Interviewer: Which surface of the target does this binder cover?

Designer: The target is a HEAT repeat domain-containing protein from Bacillales, possibly just one domain of it. The binder, a 79-residue minibinder, lies across several target helices and two of the loops between them. That surface mixes acidic and basic side chains with greasy patches, and one loop is rich in glycine. Everything said here about structure and binding is computed, not measured in a laboratory, so whether any of these designs really binds is unknown.

Interviewer: Here are the two chains, each numbered from its first residue.
The target: MNLIEAVDFLKKNQPLPDDRVLETNSEILEKYNEVRKYFLENPNPICIPLFINSFGNGSGFGIYQLIEDVLLKYSPEQVILHLIKGLNSEKYGIRYWSSQIASSFPDKKLIEPLAKLLTDKAADIRYAVIVALAEIDDKRVLDLIKNAQKQEEDTEVIELIEEVMGNLEI
The starting binder: MYEIYLDILDWIIDEYDDEDEALEAAEEIIEELRNDPDNEFSDEEIKALSLKLEFGIEGYMLHGDKYIRRLRRELEKMR

Backbone model:
């Protein structure tokens, strides 16, 4: 595999299809894994936005966690602006995985895009966003989470908010 | 397939500390499944299982139980 083939594959999968399609079309999943390994061995920041926009709505059967590992090899300066775009995506999978990755790149620039997702329809995105906000050392975070608490109805997110607020007030 | 995948993965990561040995064990299980005349899975499903086991083994070797907990949560959302 070469750079052109790897980039072309990712451009055709913005995002990948859901888990049911991947399970019955394993060649897509196999090629995606080859692209992941290619960029692990051949670092190139062009892959950052391409991978962020490749996250489908499903689990990817665990490969999306391995894509996080590829992105974690890059500096915050290379990743953060692309994460901001992913957090603003209309596509659930891209927003969800961008929220997951954001916890590994704590930066004040992520506060506003993450704060917008505190009212996201998906509880798992709200959960991931609170985890990510908690990693950012900034005075605004506590008030943002307190305001989110007032309207949160999901039991798991409520429990997370209580835990996070307890730690931040220490 | 989802439960079979996690059951096989759990067994492999419990038995093997080395990634190469774990991958070889996964390949042996896949080959036994392909050669089983009572096998209910299509060739595509078996190939997908092989890939899933590869991801699970690599993810576990990198991140331990954290990878497995996240994977289970992700798979449950799709049920």
């Amino acid at each position: 595999m070469n750079l052109i083939e790897a980039v072309d594959f990712l451009k055709k999968n913005q995002p990948l299809p859901d888990d049911r399609v991947l399970e019955t079309n394993s060649e897509i999943l196999e090629k995606y894994n080859e692209v992941r390994k290619y960029f692990l061995e051949n670092p190139n920041p062009i892959c950052i936005p391409l991978f962020i926009n490749s996250f489908g709505n499903g689990s990817g059967f665990g490969i999306y966690q391995l894509i996080e590992d590829v992105l974690l090899k890059y500096s915050p300066e290379q990743v953060i602006l692309h994460l901001i775009k992913g957090l603003n995506s209309e596509k659930y999978g891209i927003r969800y995985w961008s929220s997951q990755i954001a916890s590994s790149f704590p930066d004040k620039k992520l506060i506003e895009p993450l704060a917008k997702l505190l009212t996201d329809k998906a509880a798992d995105i709200r959960y991931a966003v609170i985890v990510a906000l908690a990693e950012i050392d900034d005075k605004r975070v506590l008030d943002l989470i307190k305001n989110a608490q007032k309207q949160e109805e999901d039991t798991e997110v409520i429990e997370l908010i209580e835990e996070v607020m307890g730690n931040l007030e220490i | 397939m989802y439960e079979i995948y996690l059951d096989i993965l759990d067994w492999i990561i419990d038995e093997y500390d080395d990634e190469d040995e774990a991958l070889e064990a996964a390949e042996e299980i896949i080959e036994e499944l392909r050669n089983d005349p009572d096998n209910e899975f299509s060739d595509e499903e078996i190939k997908a299982l092989s890939l899933k086991l590869e991801f699970g083994i690599e993810g576990y070797m990198l991140h331990g139980d954290k990878y497995i907990r996240r994977l289970r949560r992700e798979l449950e959302k799709m049920r």
How does the starting design hold on?

Designer: Mostly through its helices 3 and 4. On helix 3, Glu44 hydrogen-bonds to target Ser26, Phe55 sits among target Leu29, Asn33, Ile63 and Leu66, and Glu54 and Glu58 form salt bridges with target Lys37 and Arg36. On helix 4, Tyr67 and Arg70 engage target Gln65, Leu75 touches target Phe61 in the glycine-rich loop, and Lys77 pairs with target Asp124.

Interviewer: Begin with Y5F + F55I, on helices 1 and 3. Would that make the complex with the target more or less stable?

Designer: About equally stable, by prediction, so the start remains the best design so far. Tyr5 only grazes target Phe61, and Phe5 does the same. Ile55 keeps Leu29, Asn33 and Ile63 of the target but loses Leu66. My inference is that a smaller greasy side chain still suits this greasy pocket, though the paired swaps can't be judged separately.

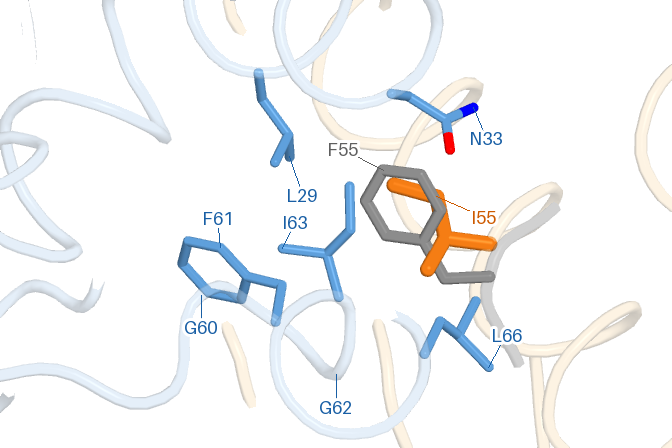
Close-up of F55I, with the old side chain in gray, the new one in orange and target residues including Leu29, Asn33, Ile63 and Leu66 in blue. Each close-up shows one of several predicted models, with close polar atoms joined by dashes; the text goes by what most predictions agree on, which may be fewer bonds.

Interviewer: Next, A48K + E58A, both on helix 3. Does this candidate bind the target more or less avidly than the best design so far?

Designer: Far less avidly, according to the model, so neither swap is kept. Ala48 rests against target Glu23; Lys48 stays there and adds a salt bridge and a hydrogen bond. Glu58, however, gives up its salt bridge with target Arg36, and Ala58 only touches Leu66. Losing that charge pair may contribute, but the gains at 48 clearly don't compensate, and the pair leaves the blame undivided.

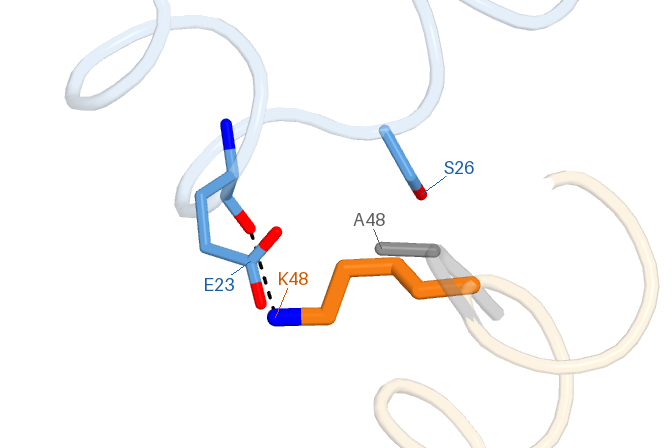
Close-up of A48K beside Glu23 and Ser26 of the target.

Interviewer: What about L75A, on helix 4, by itself? Would ordering it give me a better binder?

Designer: No, a worse binder is predicted, and Leu75 stays. Leu75 lies against target Phe61, whereas Ala75 has no lasting contact with the target. The likely reason is size: alanine is too short to replace leucine's greasy contact with that aromatic ring.

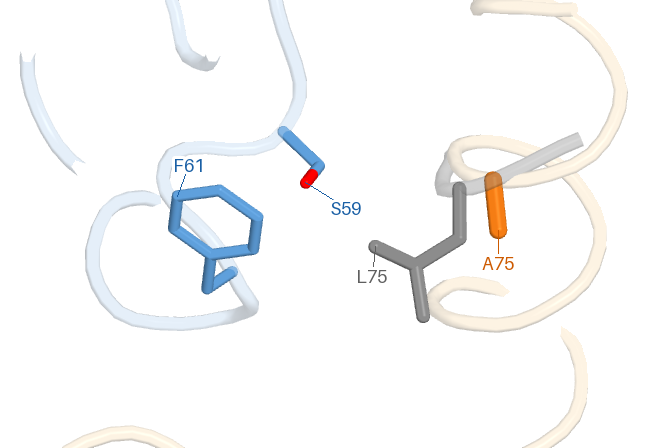
Close-up of L75A near Ser59 and Phe61 of the target.

Interviewer: Now K52M + M78F, one swap on helix 3 and one on helix 4. Can that be regarded as beneficial for engaging the target?

Designer: Yes, it is predicted to be beneficial, and both swaps carry forward into the best design so far. Lys52 had a salt bridge with target Glu23 and a contact with Phe61; Met52 touches both residues without the charge pair. Met78 reached only Gly58, while Phe78 spreads over Asn57, Gly58, Ser59 and Tyr92. I'd infer that the broad aromatic ring covers more of the loop, but the two swaps arrived together, so neither gets sole credit.

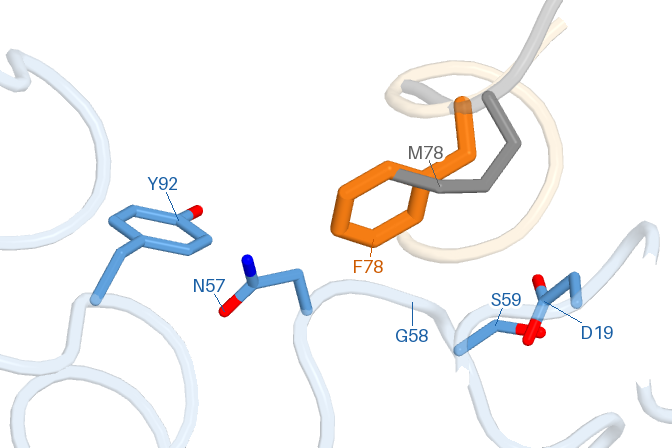
Close-up of M78F beside Asn57, Gly58, Ser59 and Tyr92 of the target.

Interviewer: On that new background, A48G + L71E. Is the complex more or less stable?

Designer: Much less stable, the predictions say, so both swaps are dropped. Gly48 loses Ala48's contact with target Glu23. Position 71, on helix 4, lightly touches Phe61, Gly62 and Gln65 of the target with either side chain. On helix 1, Tyr2 and Tyr5 also lose hydrogen bonds, to Asp19 and to the backbone of Phe61. One plausible factor is that glutamate puts a charge where leucine was greasy, though the glycine could matter as much.

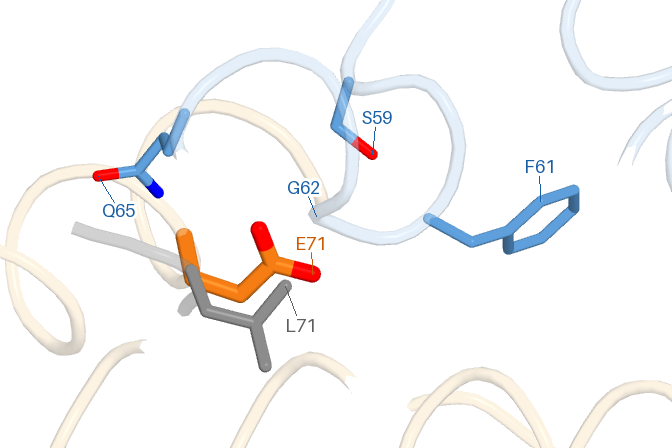
Close-up of L71E near Phe61, Gly62 and Gln65 of the target.

Interviewer: Then E58Y + Y67H, on helices 3 and 4. More avid or less avid than the best design so far?

Designer: Far less avid, as modelled, and the best design is unchanged. Tyr58 swaps the salt bridge with target Arg36 for a contact with Leu66. His67 keeps Gln65 but loses Tyr67's hydrogen bond to the backbone of Gly62. Tyrosine can't supply the negative charge that Arg36 pairs with, which probably hurts, but the histidine may share the blame.

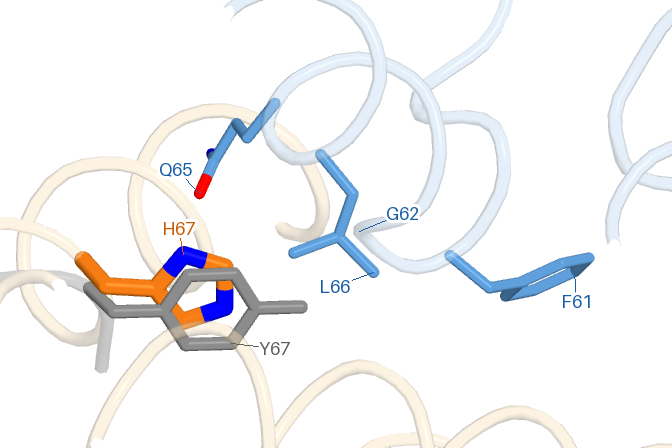
Close-up of Y67H beside Phe61, Gly62, Gln65 and Leu66 of the target.

Interviewer: F78Y alone adds a hydroxyl to the aromatic ring at position 78. Would that be a better binder than the one I have?

Designer: No, an equivalent binder is expected, so Phe78 stays. Tyr78 still covers Asn57, Gly58 and Ser59 and gains a hydrogen bond to the backbone of Asn57. It loses the contact with target Tyr92, and Leu75 loses its hold on Phe61. The added polar contact may roughly offset those losses.

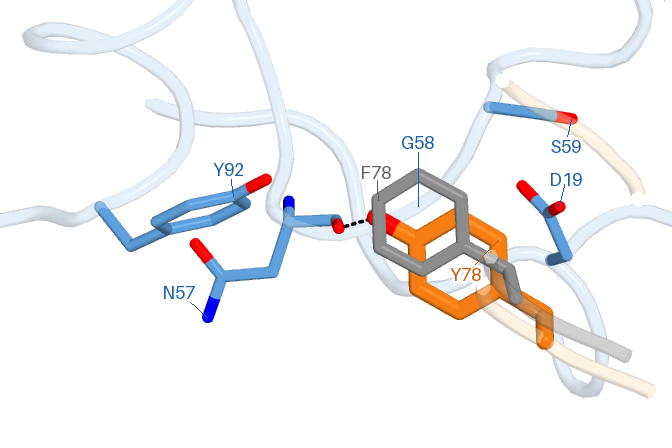
Close-up of F78Y beside Asn57, Gly58, Ser59 and Tyr92 of the target.

Interviewer: Back on helix 3, is E44Y beneficial for engagement of the target?

Designer: No, it is predicted to be detrimental, and Glu44 remains. Its side chain hydrogen-bonds to target Ser26, including that residue's backbone, and rests against Thr24. Tyr44 keeps Thr24, but only the binder's own backbone now bonds to Ser26. A bulky aromatic seems a poor substitute for a compact acid here. Tyr5 also loses its contacts with Phe61.

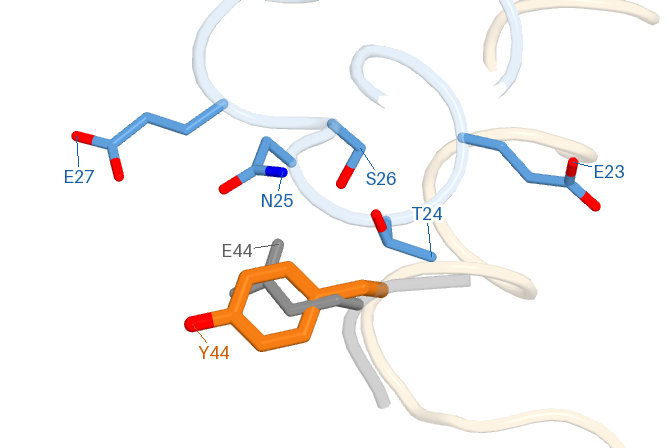
Close-up of E44Y beside Thr24, Asn25, Ser26 and Glu27 of the target.

Interviewer: A48E tests position 48 without a partner swap. Does the complex become more or less stable?

Designer: Much less stable, by prediction, and Ala48 is retained. Ala48 sits snugly against target Glu23. Glu48 makes only slight contact with Glu23 and its neighbors, and Tyr2 and Tyr5 lose their hydrogen bonds to the target. Placing one acid near another is probably unfavorable, although the earlier lysine candidate suggests that opposite charge is no guaranteed remedy.

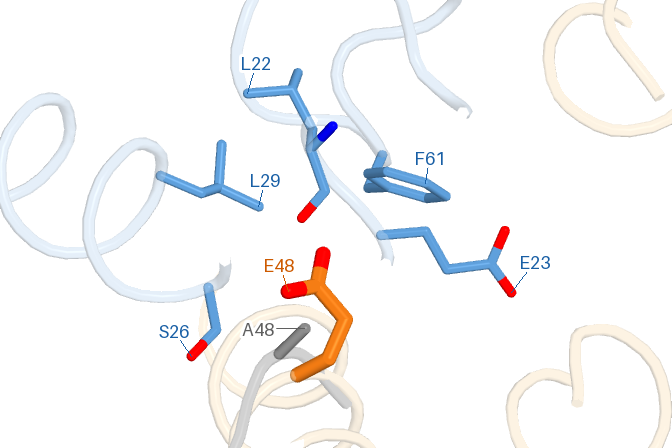
Close-up of A48E among Leu22, Glu23, Ser26, Leu29 and Phe61 of the target.

Interviewer: Consider G59F + L62K, near the end of helix 3. Would this candidate hold the target more or less avidly?

Designer: Far less avidly, in the model's estimate, so neither swap is adopted. The local contacts actually grow: Phe59 lies against target Gln65 and Leu66, and Lys62 forms a salt bridge with Asp69. Yet His63 loses its contact with Asp69, and Tyr5 lets go of Phe61. Those losses look too modest to account for so large a drop, so the contacts leave it largely unexplained.

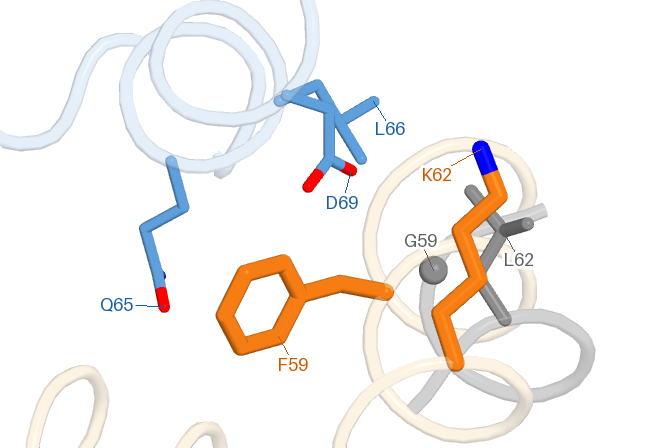
Close-up of G59F + L62K beside Gln65, Leu66 and Asp69 of the target.

Interviewer: E3D, on helix 1, shortens an acid by one carbon. Would that give me a better binder?

Designer: Yes, a better binder is predicted, and E3D joins K52M and M78F in the best design so far. Neither Glu3 nor Asp3 has a lasting contact with the target, and no other contact changes. The interface therefore offers no explanation, and I'd treat this gain with caution.

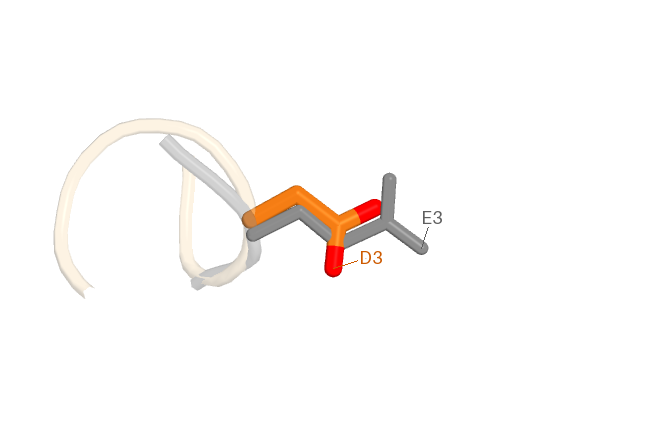
Close-up of E3D, with no target residue near enough to be drawn.

Interviewer: With that included, return to position 44 for E44S. Is it beneficial?

Designer: No, it is predicted to be inconsequential, and the glutamate stays. Ser44 keeps the hydrogen bonds to target Ser26 and the contact with Thr24, and adds bonds to the backbone of Glu23, Thr24 and Asn25. It also removes a negative charge from near target Glu27. A small polar side chain apparently does this job about as well as glutamate.

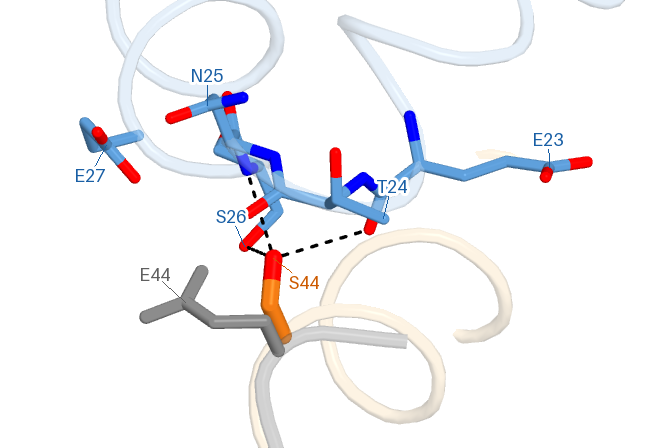
Close-up of E44S beside Glu23, Thr24, Asn25, Ser26 and Glu27 of the target.

Interviewer: And E44R + Y67H, which reverses the charge at 44 and brings back the histidine at 67? More stable or less?

Designer: Less stable, the model predicts, so the best design stands. Arg44 gains a salt bridge with target Glu27, but its side chain no longer hydrogen-bonds to Ser26; only the backbone does. His67 again loses the bond to the backbone of Gly62. The new charge pair evidently doesn't make up for the combined losses, and the two swaps can't be separated.

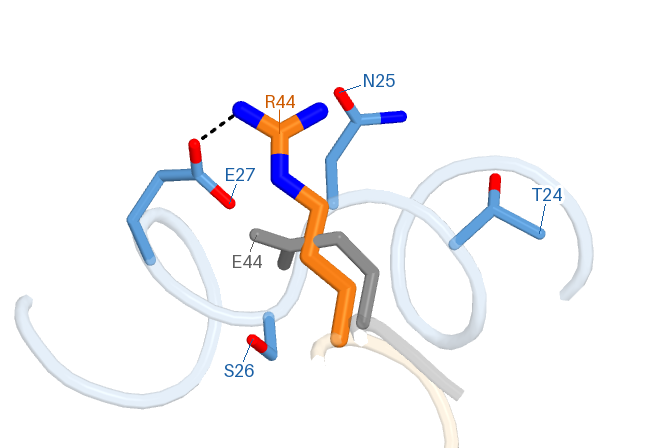
Close-up of E44R beside Thr24, Asn25, Ser26 and Glu27 of the target.

Interviewer: On helix 4, L71I + K77Q. Does it bind more or less avidly than the best design so far?

Designer: Far less avidly, by prediction, and both swaps are rejected. Lys77 has a salt bridge with target Asp124 and a hydrogen bond to Tyr92. Gln77 hydrogen-bonds to Tyr92, Tyr96 and Asp124, but being neutral it cannot form the salt bridge. That may be costly. Ile71 settles against Gly62, while Tyr5 loses Phe61, so position 71 may matter too.

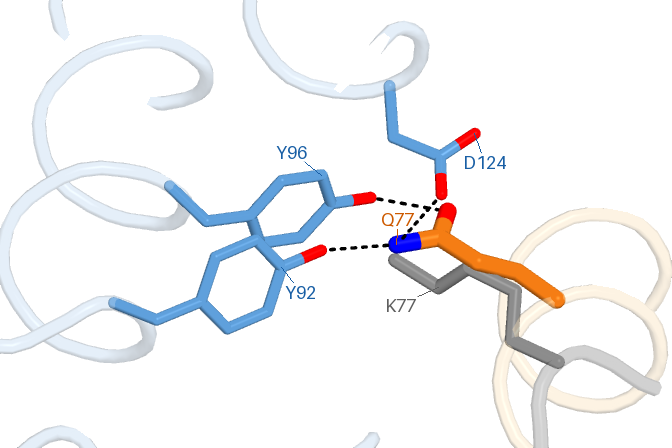
Close-up of K77Q beside Tyr92, Tyr96 and Asp124 of the target.

Interviewer: K47A + L71M pairs helix 3 with helix 4. A better binder than I have now?

Designer: No, a far worse binder is predicted, and the original residues stay. Lys47 and Ala47 both make only faint contact with target Ser26, and Met71 gains Gly62. Elsewhere, Tyr5 and Leu75 both lose their contacts with Phe61. Weaker greasy contact with that ring could be part of the cost, but which swap causes it is unclear.

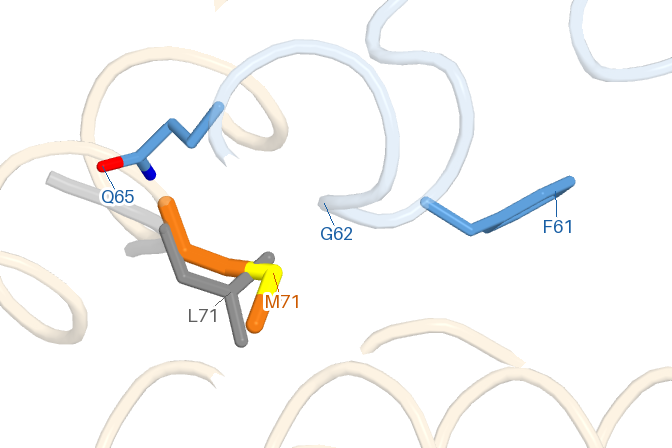
Close-up of L71M beside Phe61, Gly62 and Gln65 of the target.

Interviewer: E44D keeps the acid at position 44 but shortens it. Beneficial or not?

Designer: Inconsequential, according to the predictions, so Glu44 remains. Asp44 retains the contact with target Thr24 and the hydrogen bonds to Ser26 and its backbone, while the crowding of like charge near Glu27 eases. With the polar contacts preserved, little change is a reasonable result.

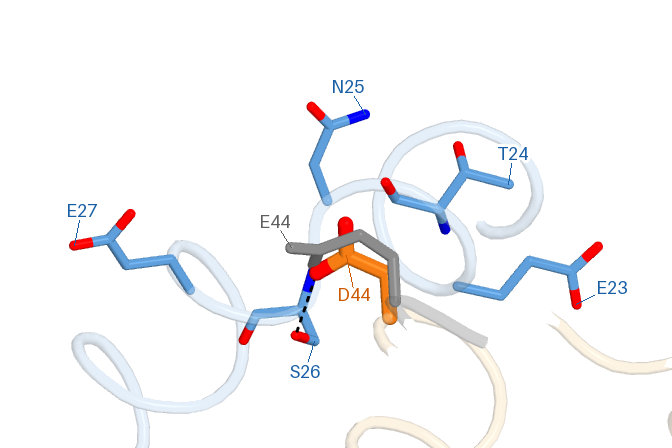
Close-up of E44D beside Glu23, Thr24, Asn25, Ser26 and Glu27 of the target.

Interviewer: Finally, E44K + F78E. Is the complex more or less stable?

Designer: Less stable, as computed, and neither swap is kept. Lys44 pairs with target Glu27 but loses its side-chain bonds to Ser26. Glu78 keeps Gly58 and bonds to the backbone of Ser59, yet gives up Asn57 and sits near the like-charged Asp19. Replacing a greasy ring with an acid probably hurts, though Lys44 may contribute.

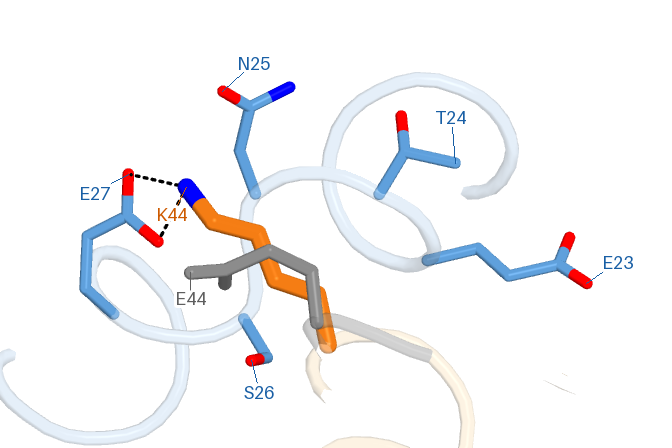
Close-up of E44K beside Glu23, Thr24, Asn25, Ser26 and Glu27 of the target.

Interviewer: So which design ends up on top?

Designer: The one carrying E3D + K52M + M78F, predicted to be far better than the start.
Its sequence: MYDIYLDILDWIIDEYDDEDEALEAAEEIIEELRNDPDNEFSDEEIKALSLMLEFGIEGYMLHGDKYIRRLRRELEKFR

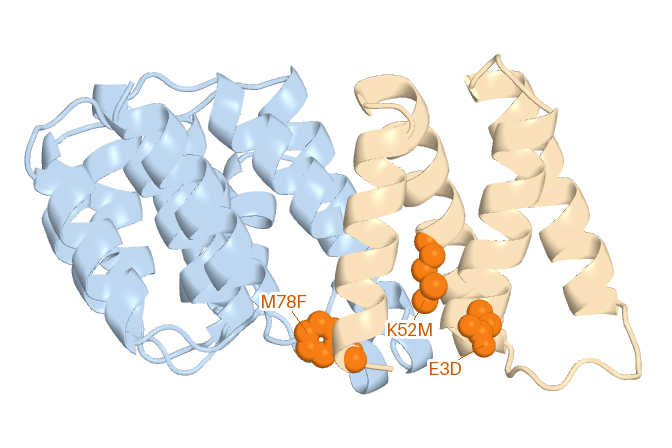
The whole final complex, with the target in pale blue, the binder in pale orange and the side chains that differ from the start as orange spheres.

Interviewer: What, then, does this target want from a binder?

Designer: The predictions favor a greasy side chain facing target Phe61: cutting Leu75 to alanine weakens the design on its own. They favor an aromatic at 78 over the glycine-rich loop, where Phe and Tyr score alike and an acid appears only in a weaker pair. Position 55 wants a greasy residue, and isoleucine seems tolerable there.

Position 44 wants a compact polar side chain that bonds to target Ser26. Glutamate, aspartate and serine look interchangeable; tyrosine is worse, and arginine and lysine appear only in weaker pairs. Position 48 favors alanine against target Glu23: glutamate alone is far worse, and lysine and glycine fare badly in combination.

More tentatively, because the evidence comes only from paired swaps, keep Glu58 for target Arg36, Lys77 for Asp124, Tyr67 for Gly62 and Leu71 near Phe61. Avoid trading any of these for a new contact elsewhere, since added salt bridges repeatedly fail to rescue a candidate. And leave room for surprises: E3D helps in the predictions without touching the target at all.